# Tuning a minibinder against the toxin RelE

The target is the addiction module toxin RelE from the Patescibacteria group.

Target sequence: MTYQIQVQKSAKKQLDKIPSIYRSKIGKAIDSLAFDPFQGKKLEGELRGNYSIRVWPYRIIYQIYKKELIVLIIEVGHRQGIY

Starting binder sequence: QRKRLTRRQQRRLRRLLRQLARLMRRQGASGRIMRLINQAIDAVNRASDPSYNFYDEFNQLLDELYFLLFLSGMVSDEVNDFFYDIDDILEEEQ

Predicted structure:
Amino acid sequence: MTYQIQVQKSAKKQLDKIPSIYRSKIGKAIDSLAFDPFQGKKLEGELRGNYSIRVWPYRIIYQIYKKELIVLIIEVGHRQGIY
Amino acid sequence: QRKRLTRRQQRRLRRLLRQLARLMRRQGASGRIMRLINQAIDAVNRASDPSYNFYDEFNQLLDELYFLLFLSGMVSDEVNDFFYDIDDILEEEQ
Repeated sequence: MTYQIQVQKSAKKQLDKIPSIYRSKIGKAIDSLAFDPFQGKKLEGELRGNYSIRVWPYRIIYQIYKKELIVLIIEVGHRQGIY
Repeated sequence: QRKRLTRRQQRRLRRLLRQLARLMRRQGASGRIMRLINQAIDAVNRASDPSYNFYDEFNQLLDELYFLLFLSGMVSDEVNDFFYDIDDILEEEQ
């Protein structure tokens, strides 16, 4: 079962600002979510309903739409600057 | 707004950083890499000083260290585990 990856426009802008040496690694991590979107940490509090995966020094926040088989990438930002 | 590290968090961070230092020394890491690890340990030791901006200083050191390790071809799964374990300690509820 494979999910479709969709990237919000704001997250794409954030990704474009990230140094190119990290972008490939982040892209591979995002692509892996198509095969197992539940690998990420389920977030709580204000970010309830979201998940995150880590690609040091960045963090990717995303939502899972299980019925639609969609992973929506919400945010790609520095591990200390996302919250 | 920023919470101070607990003494337990400080002890655990020092332990991890010393373990990382031993690993990187065994692998022949440069003096610059070893200096950055030691600077990170020093930052943890200063975390109790309320005038010291621990989180900004420590996270900058970690980012510089990781970048240099990456450029040096020294980032292994074991190294990544150290960095993620450090993040986990920094993010713990108090």

All structures and binding outcomes described here are computed predictions, not laboratory measurements.

## Trial 1: Y66I and D87E

Together, the binder swaps Y66I and D87E have a negative predicted effect, so the starting design remains the reference, the best design so far. In helix 3, Tyr66 lies against target Tyr22 and Trp56 and hydrogen-bonds to target Lys25. Isoleucine keeps Trp56 and meets Pro57, but loses the others. In helix 4, Glu87 adds a salt bridge to target Arg54 but gives up packing against Trp56 and Arg79. Either swap could be responsible.

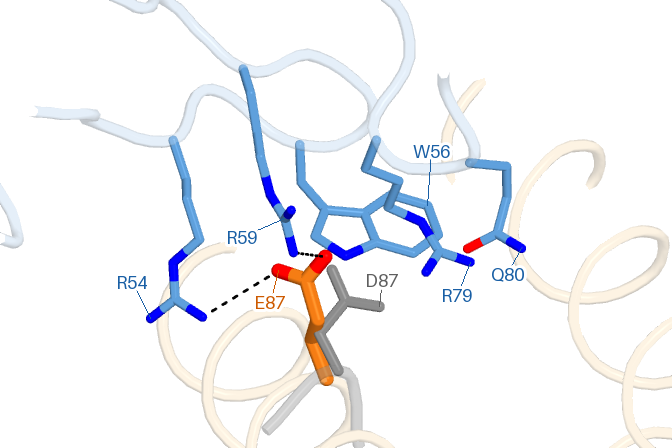
D87E is shown near target Arg54, Trp56 and Arg79, with the old side chain gray, the new one orange and target residues blue. The close-ups each come from a single predicted structure, whose polar contacts are dashed; the text follows the consensus of the predictions, so the two can differ.

## Trial 2: F83N and D87E

Pairing F83N with D87E gives a strongly negative predicted effect, and the reference stands. The binder can no longer be placed reliably on the target. Phe83, in helix 4, normally rests against target Trp56, and a small polar asparagine is a poor substitute for its ring. Since D87E still allowed a defined complex in trial 1, suspicion falls on F83N, though it is not isolated.

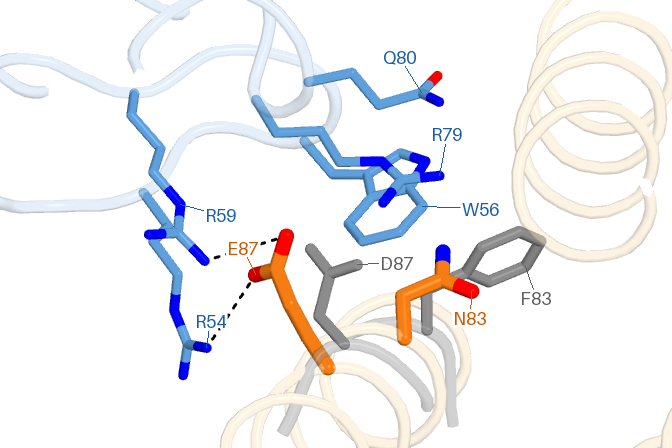
F83N and D87E are shown with target Arg54, Trp56, Arg59 and Arg79.

## Trial 3: D63E

The predicted effect of D63E is positive, making this design the new reference. Asp63, in helix 3, hydrogen-bonds to target His78 and forms a salt bridge with target Arg79. Glutamate keeps both and also packs against His78 and Trp56. Its extra methylene probably adds contact surface without sacrificing charge. Binder Asp87 meanwhile trades its packing against Trp56 for a hydrogen bond.

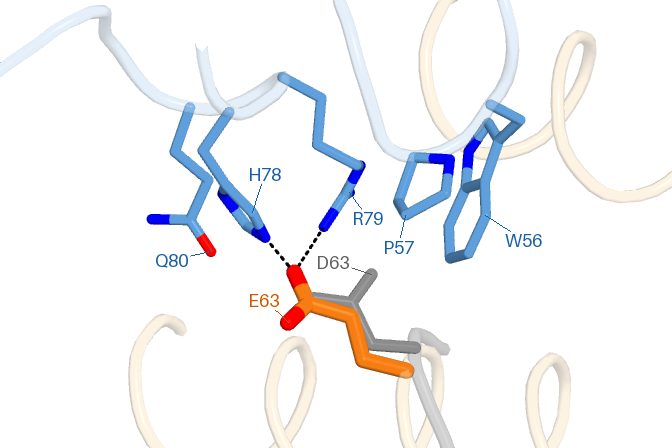
D63E is shown with target Trp56, His78 and Arg79.

## Trial 4: Y66F

Y66F is predicted to be essentially neutral and is not kept. The ring still touches target Tyr22, Trp56 and Pro57. Removing the hydroxyl removes its hydrogen bond to target Lys25, which binder Asn80 now engages. The hydroxyl seems dispensable, perhaps because Lys25 finds this other partner.

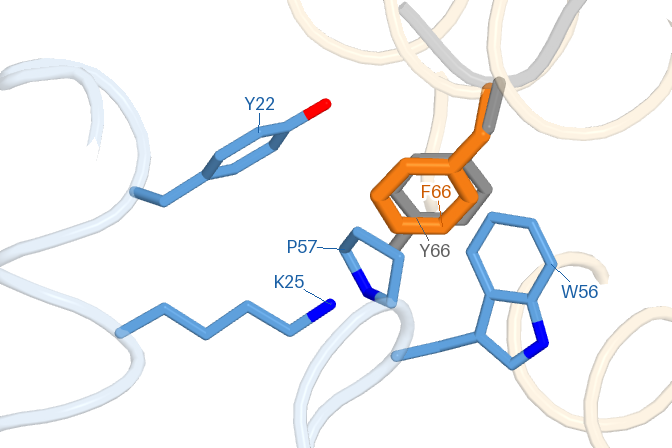
Y66F is shown with target Tyr22, Lys25, Trp56 and Pro57.

## Trial 5: F70I

With F70I, the predicted effect is again about neutral, and the reference is unchanged. Phe70, in helix 3, covers target Ile21, Tyr22 and Lys25, while isoleucine reaches only Ile21 and Tyr22. A branched hydrophobic side chain apparently serves this patch as well as a ring.

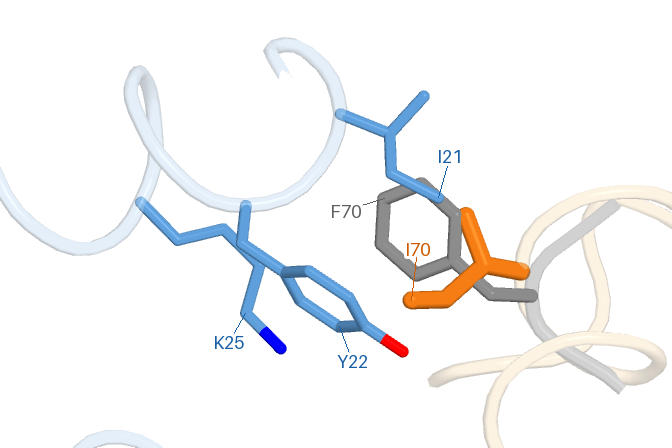
F70I is shown with target Ile21, Tyr22 and Lys25.

## Trial 6: F70L and N80D

F70L and N80D have a positive predicted effect, and both enter the reference. Leu70 holds on to target Ile21 and Tyr22 but leaves Lys25. In helix 4, Asn80 had no consistent partner, whereas Asp80 forms a salt bridge with that lysine. Binder Phe67 and Leu71 also gain contact with Tyr22 and Ile21, respectively. The new charge pair is a plausible cause, but the swaps are not tested separately.

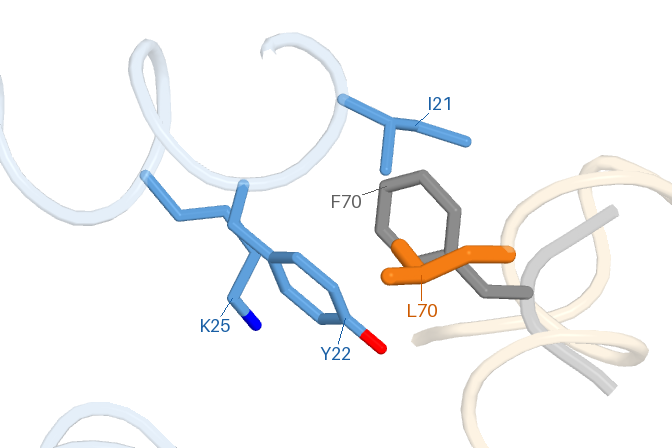
F70L is shown with target Ile21, Tyr22 and Lys25.

## Trial 7: L71T and Y84N

For L71T with Y84N, the predicted effect is positive, and both are carried forward. Thr71, in helix 3, only grazes the target Ile21 that leucine covered. In helix 4, Tyr84 lay against target Arg54 and Trp56 and hydrogen-bonded to their backbone; Asn84 keeps only the packing against Arg54.

Binder Tyr66 also loses its bond to Lys25, and Phe67 its contact with Ile21. Against these losses, binder Asp87 gains a salt bridge to target Arg59. Smaller side chains may let helix 4 settle differently, but the contacts do not fully explain the gain.

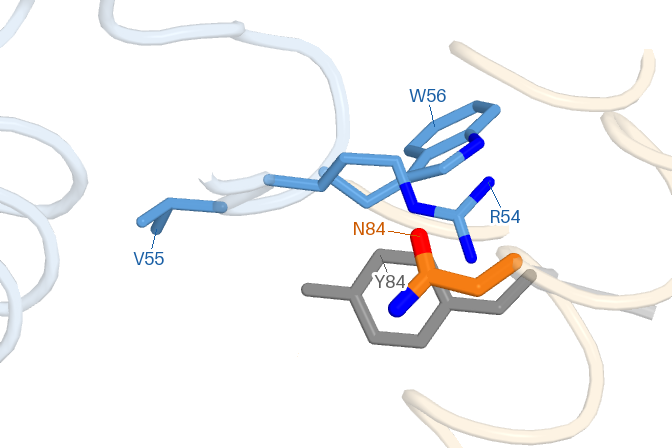
Y84N is shown with target Arg54, Val55 and Trp56.

## Trial 8: F67M and F83V

Combining F67M and F83V has a negative predicted effect, so neither is kept. In helix 3, Met67 touches target Ile21 as well as the Tyr22 that phenylalanine met. Val83 still reaches target Trp56, but binder Asp87 loses its bridge to target Arg59. The smaller surface at 83 may be the cost, although this pair cannot establish that.

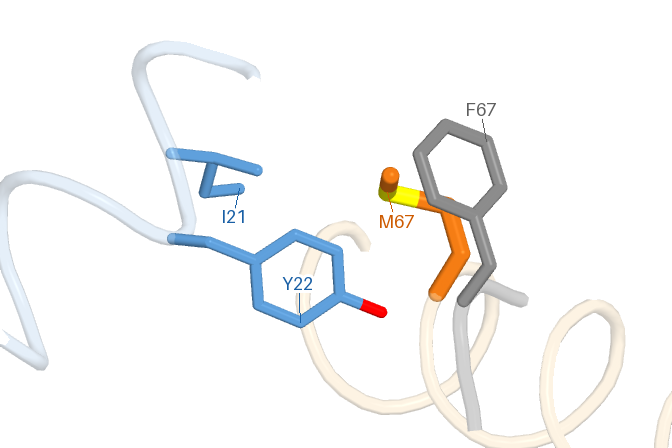
F67M is shown with target Ile21 and Tyr22.

## Trial 9: Y66M and F67L

Y66M and F67L are rejected, with a negative predicted effect. Met66 keeps tyrosine's contacts with target Tyr22 and Trp56, but Leu67 merely brushes Ile21 and Tyr22. Farther away, binder Glu63 and Asp87 lose their bridges to target Arg79 and Arg59, respectively, and binder Asn59 leaves target Gln80. Removing both neighboring rings may unsettle helix 3.

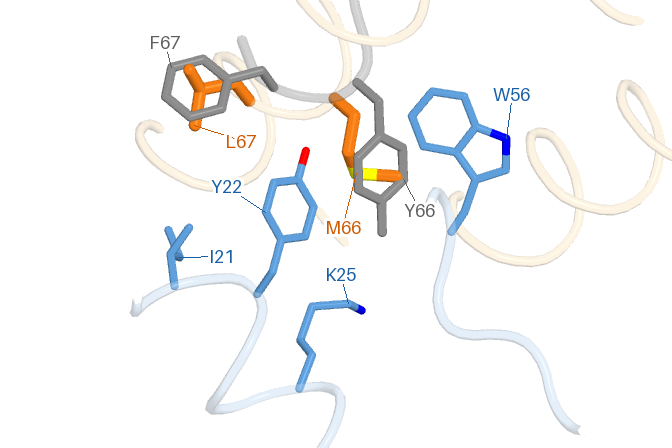
Y66M and F67L are shown with target Ile21, Tyr22, Lys25 and Trp56.

## Trial 10: T71M and D87K

The predicted effect of T71M with D87K is strongly negative, and the reference holds. No dependable bound arrangement emerges. Thr71 was marginal to the interface, but Asp87 hydrogen-bonded to target Trp56 and bridged target Arg59 and Arg79. Lysine puts a positive charge where those arginines had a negative partner, making repulsion the likelier explanation.

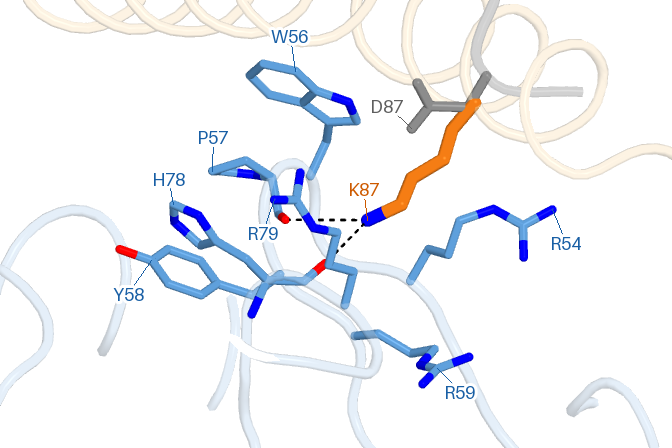
D87K is shown with target Arg54, Trp56, Arg59 and Arg79.

## Trial 11: N84E and D88E

N84E and D88E produce a large negative predicted effect and are dropped. In helix 4, Asn84 rested against target Arg54 and Asp88 formed a salt bridge with it. Both glutamates make only glancing contact. Binder Glu91 picks up Arg54 and Phe83 gains a backbone hydrogen bond to Trp56, but Asp87 loses Arg59. A complementary charge seems insufficient when the geometry does not fit.

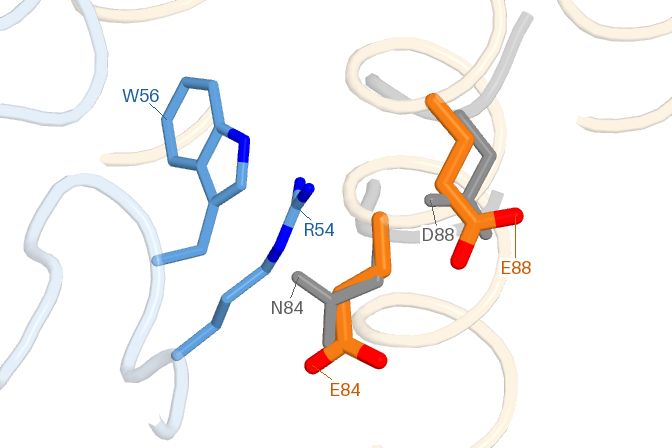
N84E and D88E are shown with target Arg54 and Trp56.

## Trial 12: F83V

On its own, F83V has a negative predicted effect and is not adopted. Valine touches target Trp56 just as phenylalanine does, and no other contact changes, so the list of partners offers no explanation. The broad ring presumably covers the tryptophan better. This swap could account for the decline in trial 8.

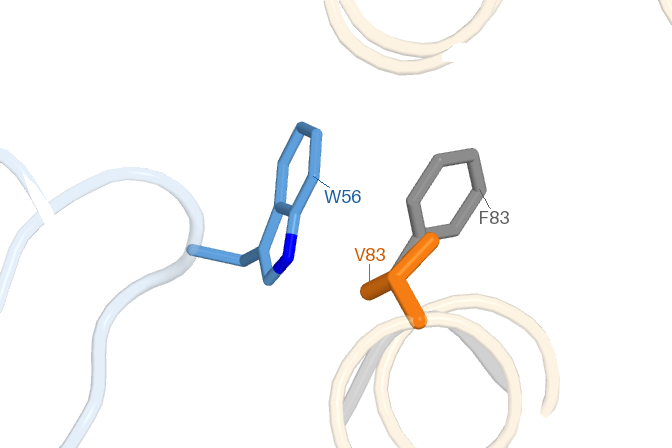
F83V is shown with target Trp56.

## Trial 13: E63Y and L70F

With E63Y and L70F, the predicted effect is negative, leaving the reference in place. Tyr63 lies against target Trp56, Pro57 and His78 and hydrogen-bonds to His78, Arg79 and Gln80, but cannot make glutamate's salt bridge. Phe70 meets target Ile21 and Tyr22 as leucine did, while binder Asp87 loses Arg59. The added contacts may not repay the lost charge pairs.

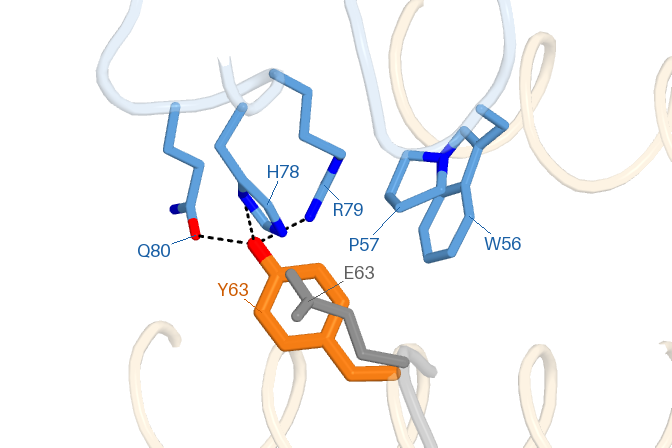
E63Y is shown with target Trp56, Pro57, His78, Arg79 and Gln80.

## Trial 14: R2Y and E63P

R2Y plus E63P is strongly negative in its predicted effect, and both are discarded. Arg2, in a binder loop, only skimmed target Gln80, and tyrosine finds no lasting partner. Pro63 retains target Trp56 but loses His78 and Arg79. Binder Asn59 lets go of Arg79 and Gln80 and, with binder Tyr55 and Leu62, meets target Tyr83 instead. Proline lacks a backbone amide hydrogen and may distort helix 3, besides removing the charge.

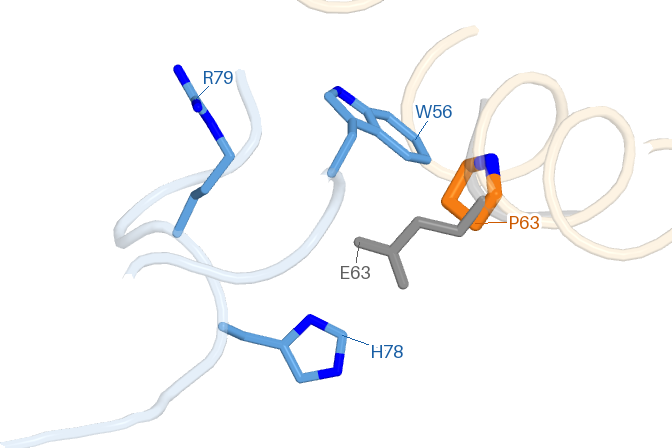
E63P is shown with target Trp56, His78 and Arg79.

## Trial 15: D80W and N84Q

A large negative predicted effect follows D80W and N84Q, so the reference stays. Trp80 exchanges the salt bridge to target Lys25 for contact with target Val55, and Gln84 only grazes Arg54 and Trp56. As in trial 11, binder Glu91 gains Arg54 while Asp87 loses Arg59. Both trials lengthen residue 84, which may shift helix 4, but each includes another swap.

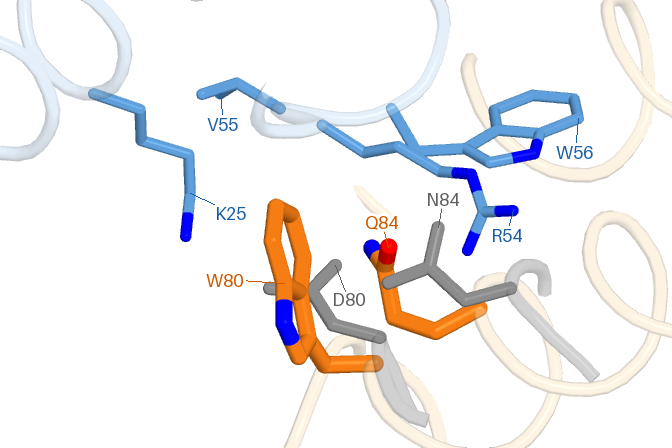
D80W and N84Q are shown with target Lys25, Arg54, Val55 and Trp56.

## Trial 16: E63L and F83D

E63L and F83D are not retained, as their predicted effect is strongly negative. The modelled complex is too uncertain to assign contacts. Leucine cannot reproduce Glu63's polar bonds to target His78 and Arg79, and aspartate puts a charge where Phe83 covered target Trp56. Either mismatch could be decisive.

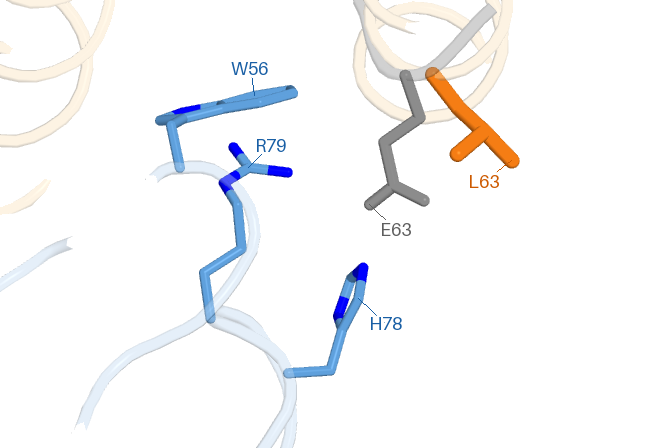
E63L is shown with target Trp56, His78 and Arg79, with the variant laid onto the earlier design's pose.

## Trial 17: E63S and L70Y

The predicted effect is negative for E63S with L70Y, and the reference is unchanged. Short, uncharged Ser63 loses target His78 and Arg79 and makes only slight contact with Trp56 and Gln80. Tyr70 keeps leucine's packing and adds a hydrogen bond to the backbone of target Ile21, while binder Tyr66 regains Lys25. These gains apparently fail to offset the losses at 63.

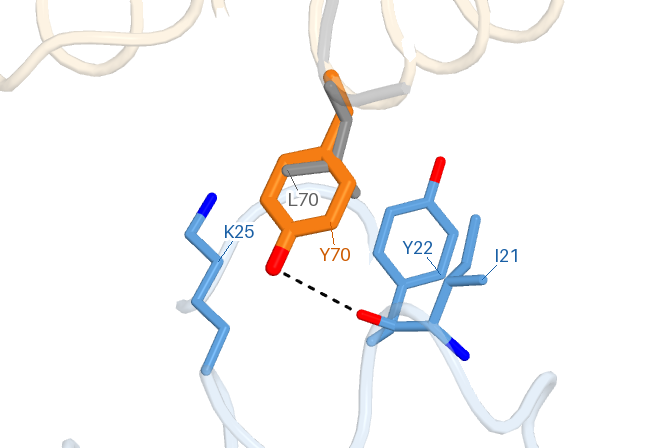
L70Y is shown with target Ile21, Tyr22 and Lys25.

## Trial 18: E63S and Y66F

Alongside Y66F, E63S also yields a negative predicted effect, and neither is kept. Phe66 preserves the contacts with target Tyr22 and Trp56. Ser63 again loses His78 and Arg79, and binder Asp87 loses Arg59. Because Y66F was neutral in an earlier reference, the serine is the more probable cause.

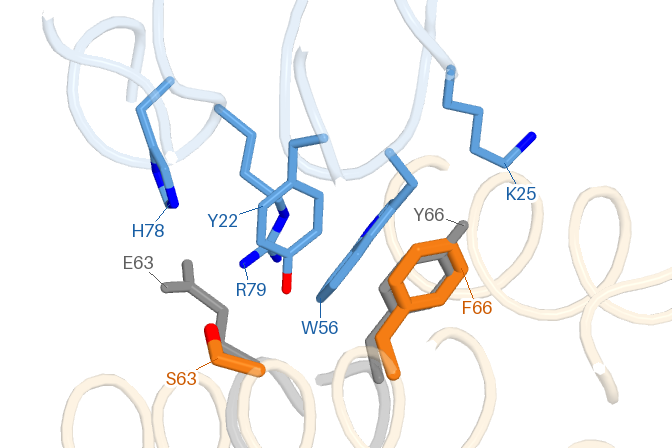
E63S and Y66F are shown with target Tyr22, Trp56, His78 and Arg79.

## The resulting design

The best design overall comes from trial 7 and carries D63E, F70L, L71T, N80D and Y84N. Its predicted effect relative to the start is strongly positive, and its interface is modelled with confidence.

Final binder sequence: QRKRLTRRQQRRLRRLLRQLARLMRRQGASGRIMRLINQAIDAVNRASDPSYNFYDEFNQLLEELYFLLLTSGMVSDEVDDFFNDIDDILEEEQ

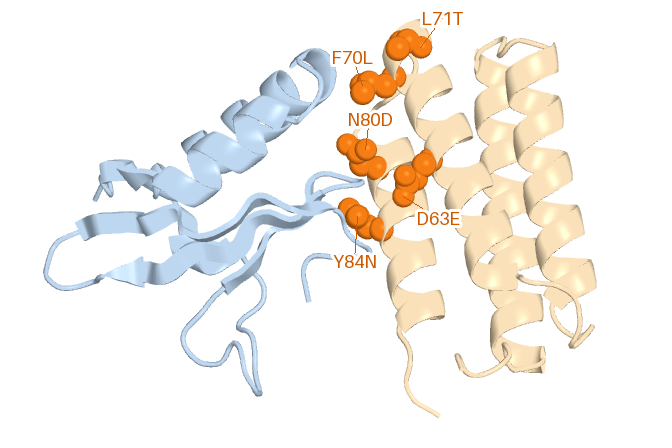
The whole final complex is shown with the target pale blue, the binder pale orange and the side chains that differ from the start as orange spheres.

## What this target wants from a binder

The predictions favor hydrophobic cover for target Trp56, supplied by binder Leu62, Tyr66 and Phe83. Position 83 prefers phenylalanine to valine, while 66 tolerates losing its hydroxyl. Binder Tyr66, Phe67 and Leu70 cover target Tyr22, with Leu70 also reaching Ile21. Position 70 needs no ring.

Around this core, they favor acidic side chains that reach the target's positive charges. Binder Glu63 pairs with Arg79 and hydrogen-bonds to His78, and Asp80 pairs with Lys25. Asp87 bridges Arg59 and Arg79, Asp88 meets Arg54, and Glu91 meets Arg59. Binder Asn59 adds a hydrogen bond to Arg79, and small polar residues at 71 and 84 work well together.

The changes to avoid, mostly inferred from paired swaps, are removing the charge at 63 or 80, reversing it at 87, making 83 polar, replacing the rings at both 66 and 67, and swapping Asn84 for glutamate or glutamine. Length needs judging site by site: glutamate improves on aspartate at 63, but appears only in poorer designs at 87 and 88.